# Mutating a minibinder against an Arabidopsis lyrata replication protein A domain

The target is the replication protein A 70 kDa DNA-binding subunit B/D first OB fold domain-containing protein from Arabidopsis lyrata subsp. lyrata.

Target sequence: MSQNSPHDITSDVDQPDVCVDFADLGPGMVTTRVKVRIIRRFVCPAYGARFVEFVLEDPKGQKIHAVIGGDVAQRFSSILIEGNCISDFVVRMALGRFRPSSHRFRLGSNALTSVNLIRPFSQSDNFHFAKFSDIKEGHLNPCFCVDLIGRLLVTFDFRRSESNRVNHRFFFQMKDRSGVRLIFRLPDVFVDSFMNERKKWIGDFQILIVRFAKLEVVEGNVTATTACTCTQFFFDHECPEFLVMRRFFTRK

Starting binder: SDAELLRYMLEADRALQRGDVPRLIELVRRAARVVREDGDDEITVLFRYVGDDETQRPVKLIVR

The predicted pose of the binder on its target:
């Protein structure tokens, strides 16, 4: 049966059901439909509670930032959960400044936004680890988040004698397999949770993954810190890169 | 300032890599004074290695 017909639905008819890969998003698209996995759901204090932010992954593994109205996020709260896959996600497009994603566009919600839960198409962590040498040598755009994996070396905990933690300053250092070190500045709000996870480990060394780390450049020197509440910490998280690194450091 | 604190921490990292403990301690003390600013607060600094020596105690510095 020939498919060469002037009545081909893809050429002559509305295509509202075709989900668009992130790589194919373009400046002429005002409203679009995507198929995604929710990698991260977070709320940035700077925007208040009116918006919920996401990092989404398409079936090709590309990431995009999304900023969804709080009413839409609440309406679909049982579906818009980290790890879930959704299809026919009707969103609007906007140009955006991407810290958790390098994609040119950002997704948003509108009155037409809808969501359909689907079977998972990925269970991958979708890590994209940066080499610490690339970070330290300034080869990466500091406007974008990076993923980090390394051996946790030393922590520096500056505490006031008072119990007030407002002025608590905390730094730690990590080392990747090439021996390059990176300083991480940990904002006070994360310190208790970080130290609680730190205490659970009993081994000879601890491997840390930081997803969605922010790069800071001060007078030509690069360090890392958190990107609002988007950043995640994984201690000794079993993934391929962890297994390689554990083997490397076990032999010293 | 935050920039000054970061400079001291970066220098402390370099001292640590060289094994220059006296320099590391001096830089950590300078960083603590930046954290204190003009206040009378005492700053306690705890730092420790993770992973190489399970018996290694944290270094505690008290900066007034």

All structures and binding effects here come from computation, not measurement.

## V45Y and R48I

What happens with V45Y and R48I, both in the binder's first strand?

Prediction: Binding is far weaker. In the starting design, Val45 rests against target Phe158, and Arg48 makes a backbone hydrogen bond with target Thr155. Tyrosine may be too bulky here, but the variant has no reliable modelled placement, so the cause is uncertain. The starting design remains the running best.

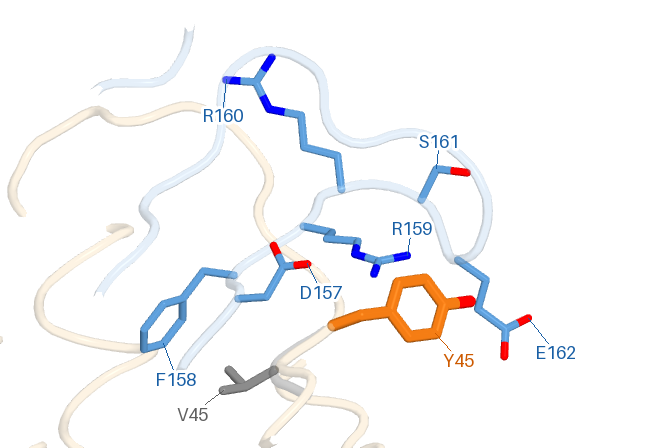
V45Y near target Asp157, Phe158 and Arg159, with the old side chain gray, the new one orange and target residues blue. Dashes in these pictures mark polar contacts in a single prediction; the text goes by what most predictions agree on, which may be fewer bonds.

## I43V and L46T

How does the same strand respond to I43V and L46T?

Prediction: Affinity rises. Binder Ile43 touches target Phe158, Arg159 and Arg160, while the shorter valine keeps only Phe158. Thr46 preserves the backbone hydrogen bond to target Asp157, and binder Val35 loses its bond to target Arg160. These contacts do not explain the gain, though threonine's preference for strands could help. Both mutations enter the running best.

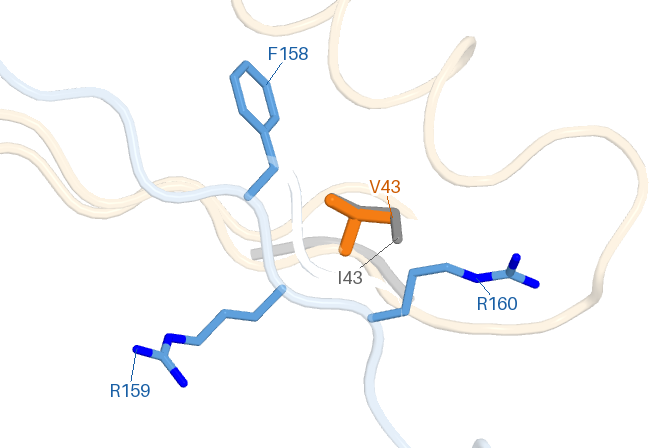
I43V beside target Phe158, Arg159 and Arg160.

## L5E and L10M

What do L5E and L10M do in the first helix?

Prediction: The effect is negative. Binder Glu5 keeps leucine's contacts with target Arg169 and Phe171 and adds a salt bridge to Arg169. Met10 still touches target Ile183 and Asn221 and also reaches Thr223.

However, binder Asp13 and Asp41 lose their salt bridges to target Arg181 and Arg160, although binder Glu37 gains one to Arg160. Placing a charge against Phe171 may also be costly. Both leucines stay.

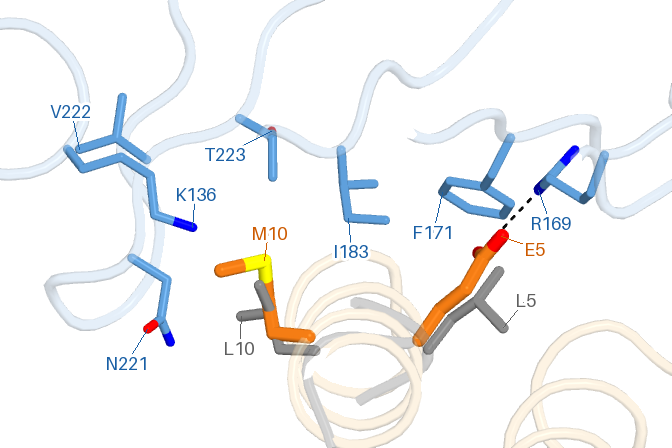
L5E and L10M among target Arg169, Phe171, Ile183 and Thr223.

## L5F and F47W

And the larger aromatic side chains of L5F and F47W?

Prediction: Binding is about the same. Binder Phe5 adds a contact with target Phe158, while Trp47 covers target Val154 and Phe156 just as phenylalanine does. Binder Val50 gains contacts with target Leu152 and Leu153, but binder Met9 and Leu16 each give up some packing. The extra bulk seems to fit without a net benefit, and neither mutation is kept.

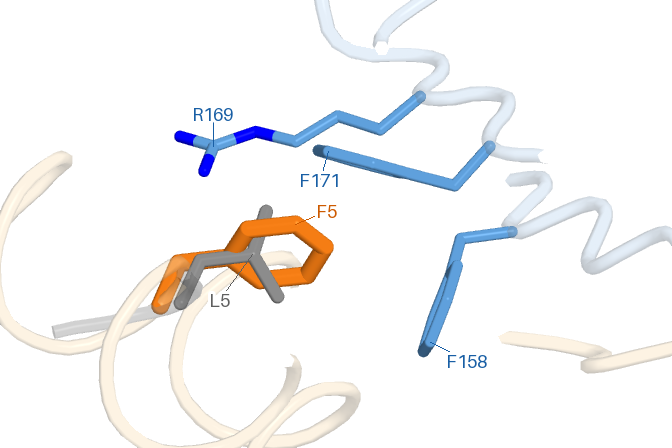
L5F next to target Phe158, Arg169 and Phe171.

## M9Y, D13W and E42N

What follows from M9Y and D13W in the first helix, with E42N in the loop before the first strand?

Prediction: The variant is much less likely to bind, and the model cannot place it with confidence. In the running best, Met9 sits against target Phe156, Phe158 and Phe171, Asp13 bonds to target Gln173 and Arg181, and Glu42 pairs with the backbone of target Ser161. Tryptophan cannot replace Asp13's salt bridge, and the new rings may crowd the interface, but no single mutation can be blamed. All are dropped.

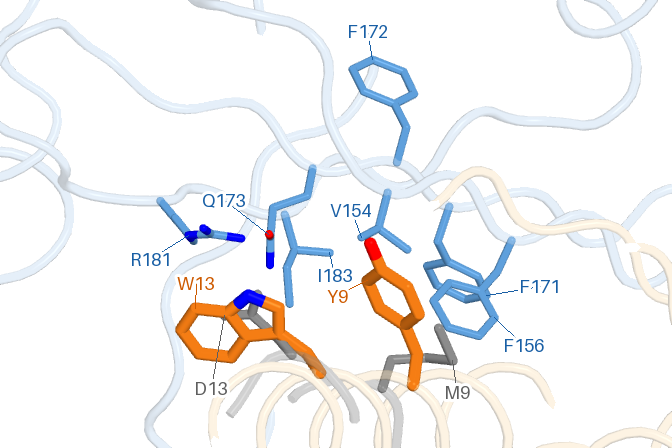
M9Y and D13W near target Phe156, Phe171, Gln173 and Arg181.

## V35T, E37G and E42K

How do V35T in the second helix and E37G and E42K in the following loop fare?

Prediction: Affinity falls. Binder Val35 contacts target Phe158, Arg160 and Arg169, whereas the similarly shaped but polar threonine retains only Phe158. Gly37 gives up a faint contact with Arg160, and Lys42 keeps the hydrogen bonds to target Ser161. Reduced packing and a floppier loop are plausible causes. The running best is unchanged.

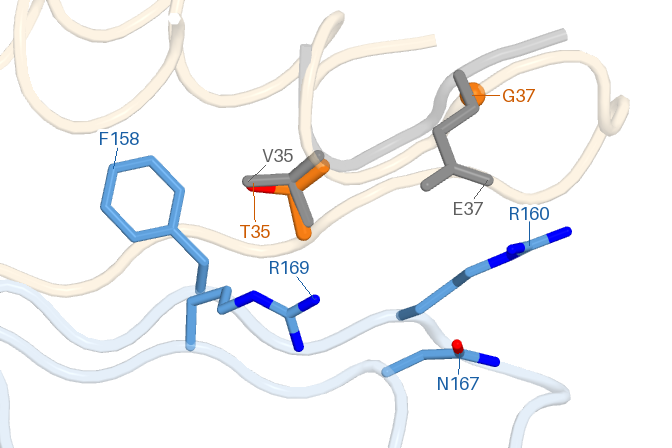
V35T and E37G near target Phe158, Arg160 and Arg169.

## R36E, E37I and Q56V

What about R36E and E37I in that loop, plus Q56V in the second strand?

Prediction: Binding is weaker. Binder position 36 only grazes target Arg160 with either side chain. Ile37 settles against that arginine but lacks glutamate's complementary charge, and Val56 loses most of glutamine's contact with target Trp201. These modest changes leave the cause unclear, and none is carried forward.

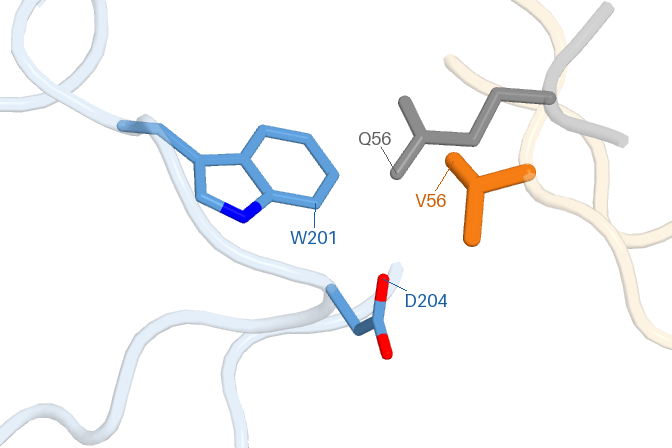
Q56V near target Trp201 and Asp204.

## E42A and Q56N

Does shortening side chains with E42A and Q56N matter?

Prediction: Affinity is essentially unchanged. Binder Ala42 loses a hydrogen bond to target Ser161 but keeps the backbone pairing, which needs no particular side chain. Asn56 no longer holds onto target Trp201. That contact therefore looks dispensable, making it an unlikely sole cause of the previous variant's decline. Neither mutation is adopted.

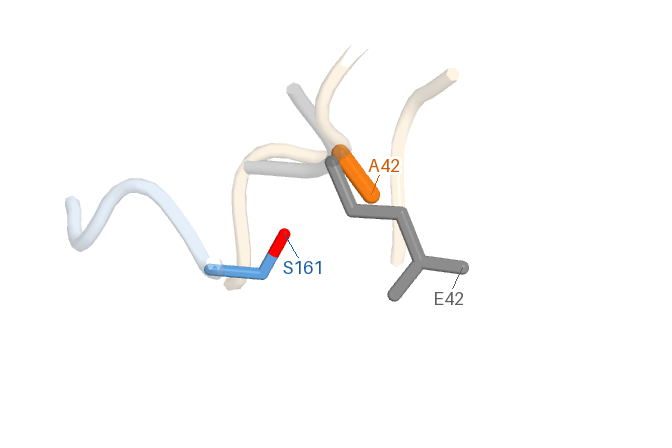
E42A beside target Ser161.

## L6I, M9F and V50L

What comes of L6I and M9F in the first helix, with V50L in the first strand?

Prediction: The design is more likely to bind, by the model. Binder Ile6 adds target Phe171 to leucine's contacts with Val218 and Thr223. Compared with methionine, Phe9 loses target Phe158 but keeps Phe156 and Phe171 and reaches Val154, Phe172, Gln173 and Ile183.

Val50 has no stable contact in the running best, whereas Leu50 lies against target Leu152, Leu153 and Arg198 and pairs with the Leu153 backbone. Fuller hydrophobic coverage probably outweighs the packing lost by binder Leu16, Leu24 and Val28. The mutations share the credit and join the running best.

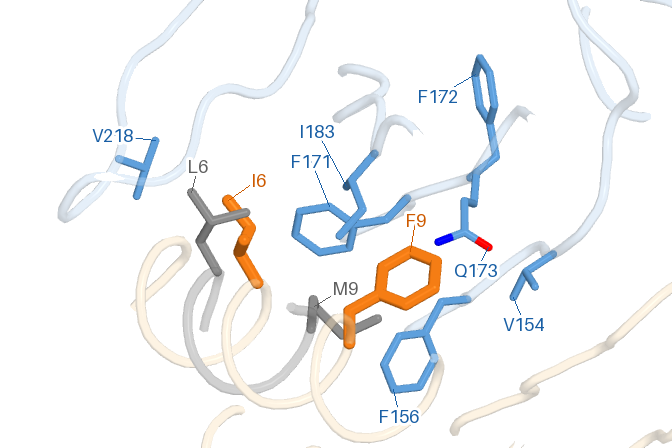
M9F and L6I among target Phe156, Phe171, Ile183 and Val218.

## D38V and D52Q

How does the binder respond to D38V and D52Q, which neutralize loop aspartates?

Prediction: The effect is negative. Binder Asp38 forms a salt bridge with target Arg169, and Asp52 does so with target Lys175 and Arg181. Neither replacement makes lasting contact with the target. Lost charge pairing is a possible cause, although this variant cannot show which position matters. Both aspartates remain.

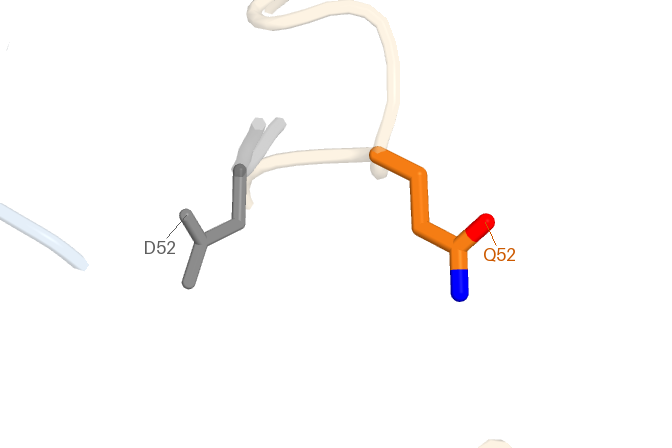
D52Q, with the old binder laid onto the new pose and no target residue close enough to draw.

## I6D and G51W

What do I6D in the first helix and G51W at the end of the first strand bring?

Prediction: Affinity falls sharply, and no trustworthy pose emerges. Binder Ile6 sits against target Phe171, Val218 and Thr223, a largely nonpolar patch that should suit aspartate poorly. Gly51 makes a backbone hydrogen bond with target Arg151, and tryptophan might disturb that geometry. Either could be responsible, and both are discarded.

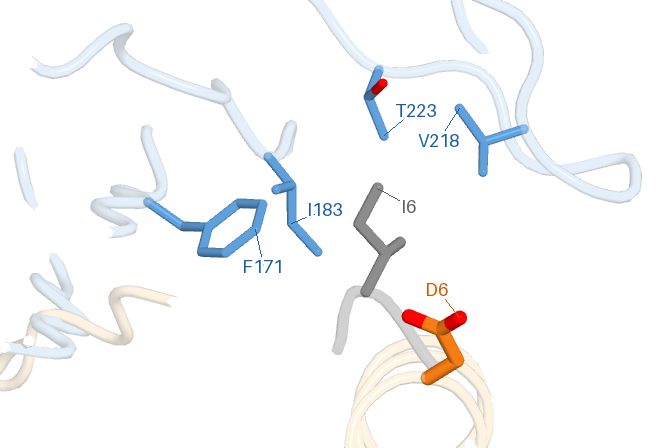
I6D near target Phe171, Ile183, Val218 and Thr223, with the variant laid onto the earlier design's pose.

## D41E and D52P

What is the effect of the loop mutations D41E and D52P?

Prediction: Binding is stronger. Binder position 41 trades a salt bridge with target Arg160 for a backbone hydrogen bond to Ser161. Pro52 gives up the bridges to target Lys175 and Arg181, so these are evidently not essential in the model.

Binder Phe9 and Ala32 gain contact with target Phe158, but they also do so with D38V and D52Q, so that alone cannot explain the gain. Proline may help by stiffening the loop. Both mutations pass into the running best.

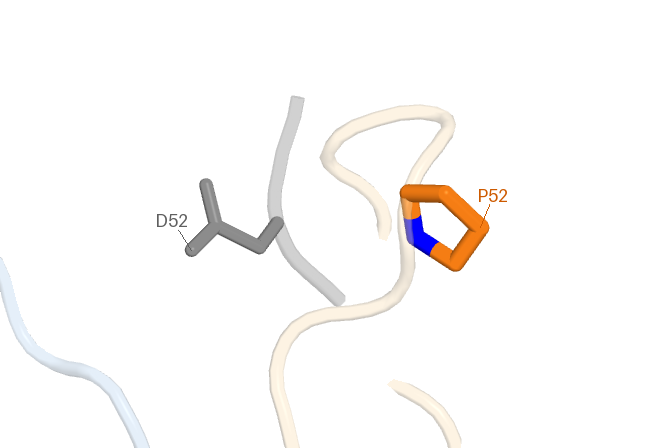
D52P, with the old binder laid onto the new pose and no target residue close enough to draw.

## A31G and D38E

How about A31G in the second helix, with D38E in the following loop?

Prediction: The effect is strongly negative. Binder Ala31 rests on target Phe158, which glycine hardly reaches. Glu38 forms a salt bridge with target Arg169 that Asp38 lacks in the current running best, while binder Glu37 and Asp40 lose contacts with target Arg160. Glycine removes a packing methyl group and tends to destabilize helices, making it a plausible cause. Neither mutation is kept.

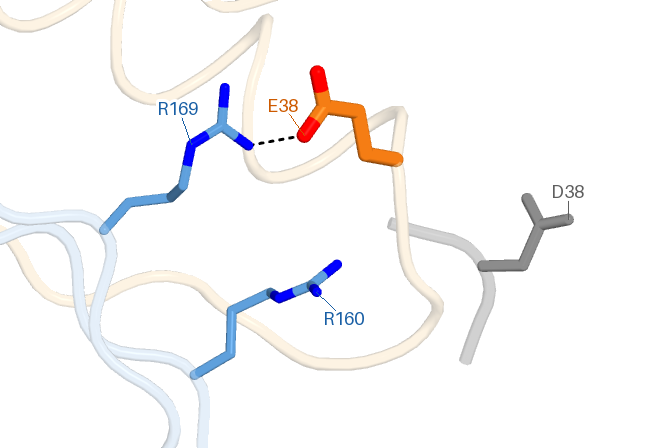
D38E near target Arg160 and Arg169, with the old binder laid onto the new pose.

## D38E and V45A

What if D38E comes with V45A in the first strand?

Prediction: Affinity holds roughly level. Binder Glu38 again bridges to target Arg169, and Ala45 still touches target Phe158. Binder Val35 and Glu37 lose some packing, while Glu41 meets target Arg160 but also nears the like charge of Glu162. D38E appears tolerable, which points toward A31G in the previous variant. The running best stands.

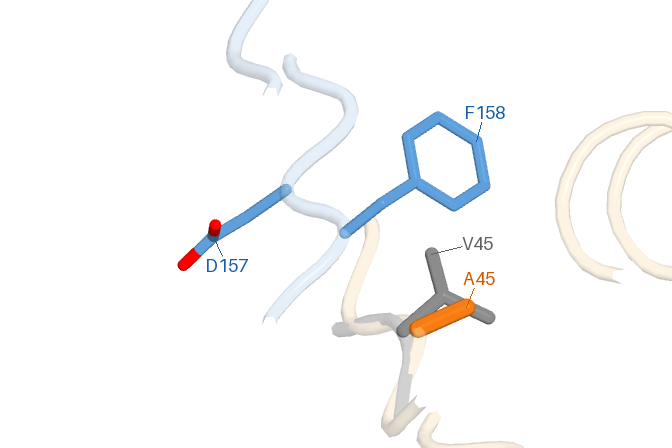
V45A beside target Asp157 and Phe158.

## A31G and I62T

And when A31G is paired with I62T in the second strand?

Prediction: Binding is much weaker. Binder Gly31 again loses most of the contact with target Phe158, and position 62 has no persistent target contact with either side chain. Binder Glu37 and Asp40 again lose contacts with target Arg160, though Glu41 gains a salt bridge there. The repeated pattern implicates A31G, although it is never tested alone. Both mutations are dropped.

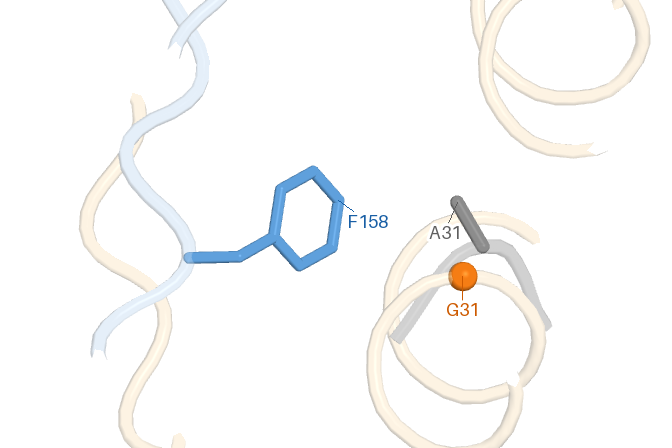
A31G beside target Phe158.

## What this target wants from a binder

The best design overall carries L6I, M9F, D41E, I43V, L46T, V50L and D52P. It has a confidently modelled interface and far stronger predicted binding than the start.

Final binder: SDAELIRYFLEADRALQRGDVPRLIELVRRAARVVREDGDEEVTVTFRYLGPDETQRPVKLIVR

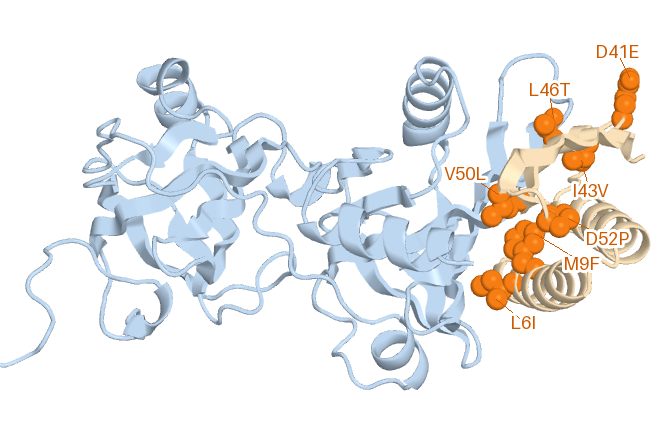
The final complex, with the target pale blue, the binder pale orange and side chains that differ from the start as orange spheres.

The predictions favor hydrophobic cover for the target's aromatic patch. Binder Phe9 spans target Phe156, Phe158 and Phe171, with Leu5, Ile6 and Leu10 extending the packing toward Val218 and Ile183. Binder Val28, Ala31, Ala32, Val35, Val43 and Val45 surround Phe158 with compact nonpolar side chains.

They also favor strand pairing. The backbones of binder positions 42, 44, 46, 48 and 50 bond to target Ser161, Arg159, Asp157, Thr155 and Leu153, with Phe47 and Leu50 adding hydrophobic contact. Around this core, binder Asp2, Asp13, Glu37 and Asp40 offer acidic partners to target arginines, though an added salt bridge does not reliably raise predicted affinity.

Above all, the predictions argue against glycine at binder position 31. Less certainly, since the mutations come in groups, they disfavor acids at 5 and 6, a polar side chain at 35, and bulky rings at 13, 45 and 51.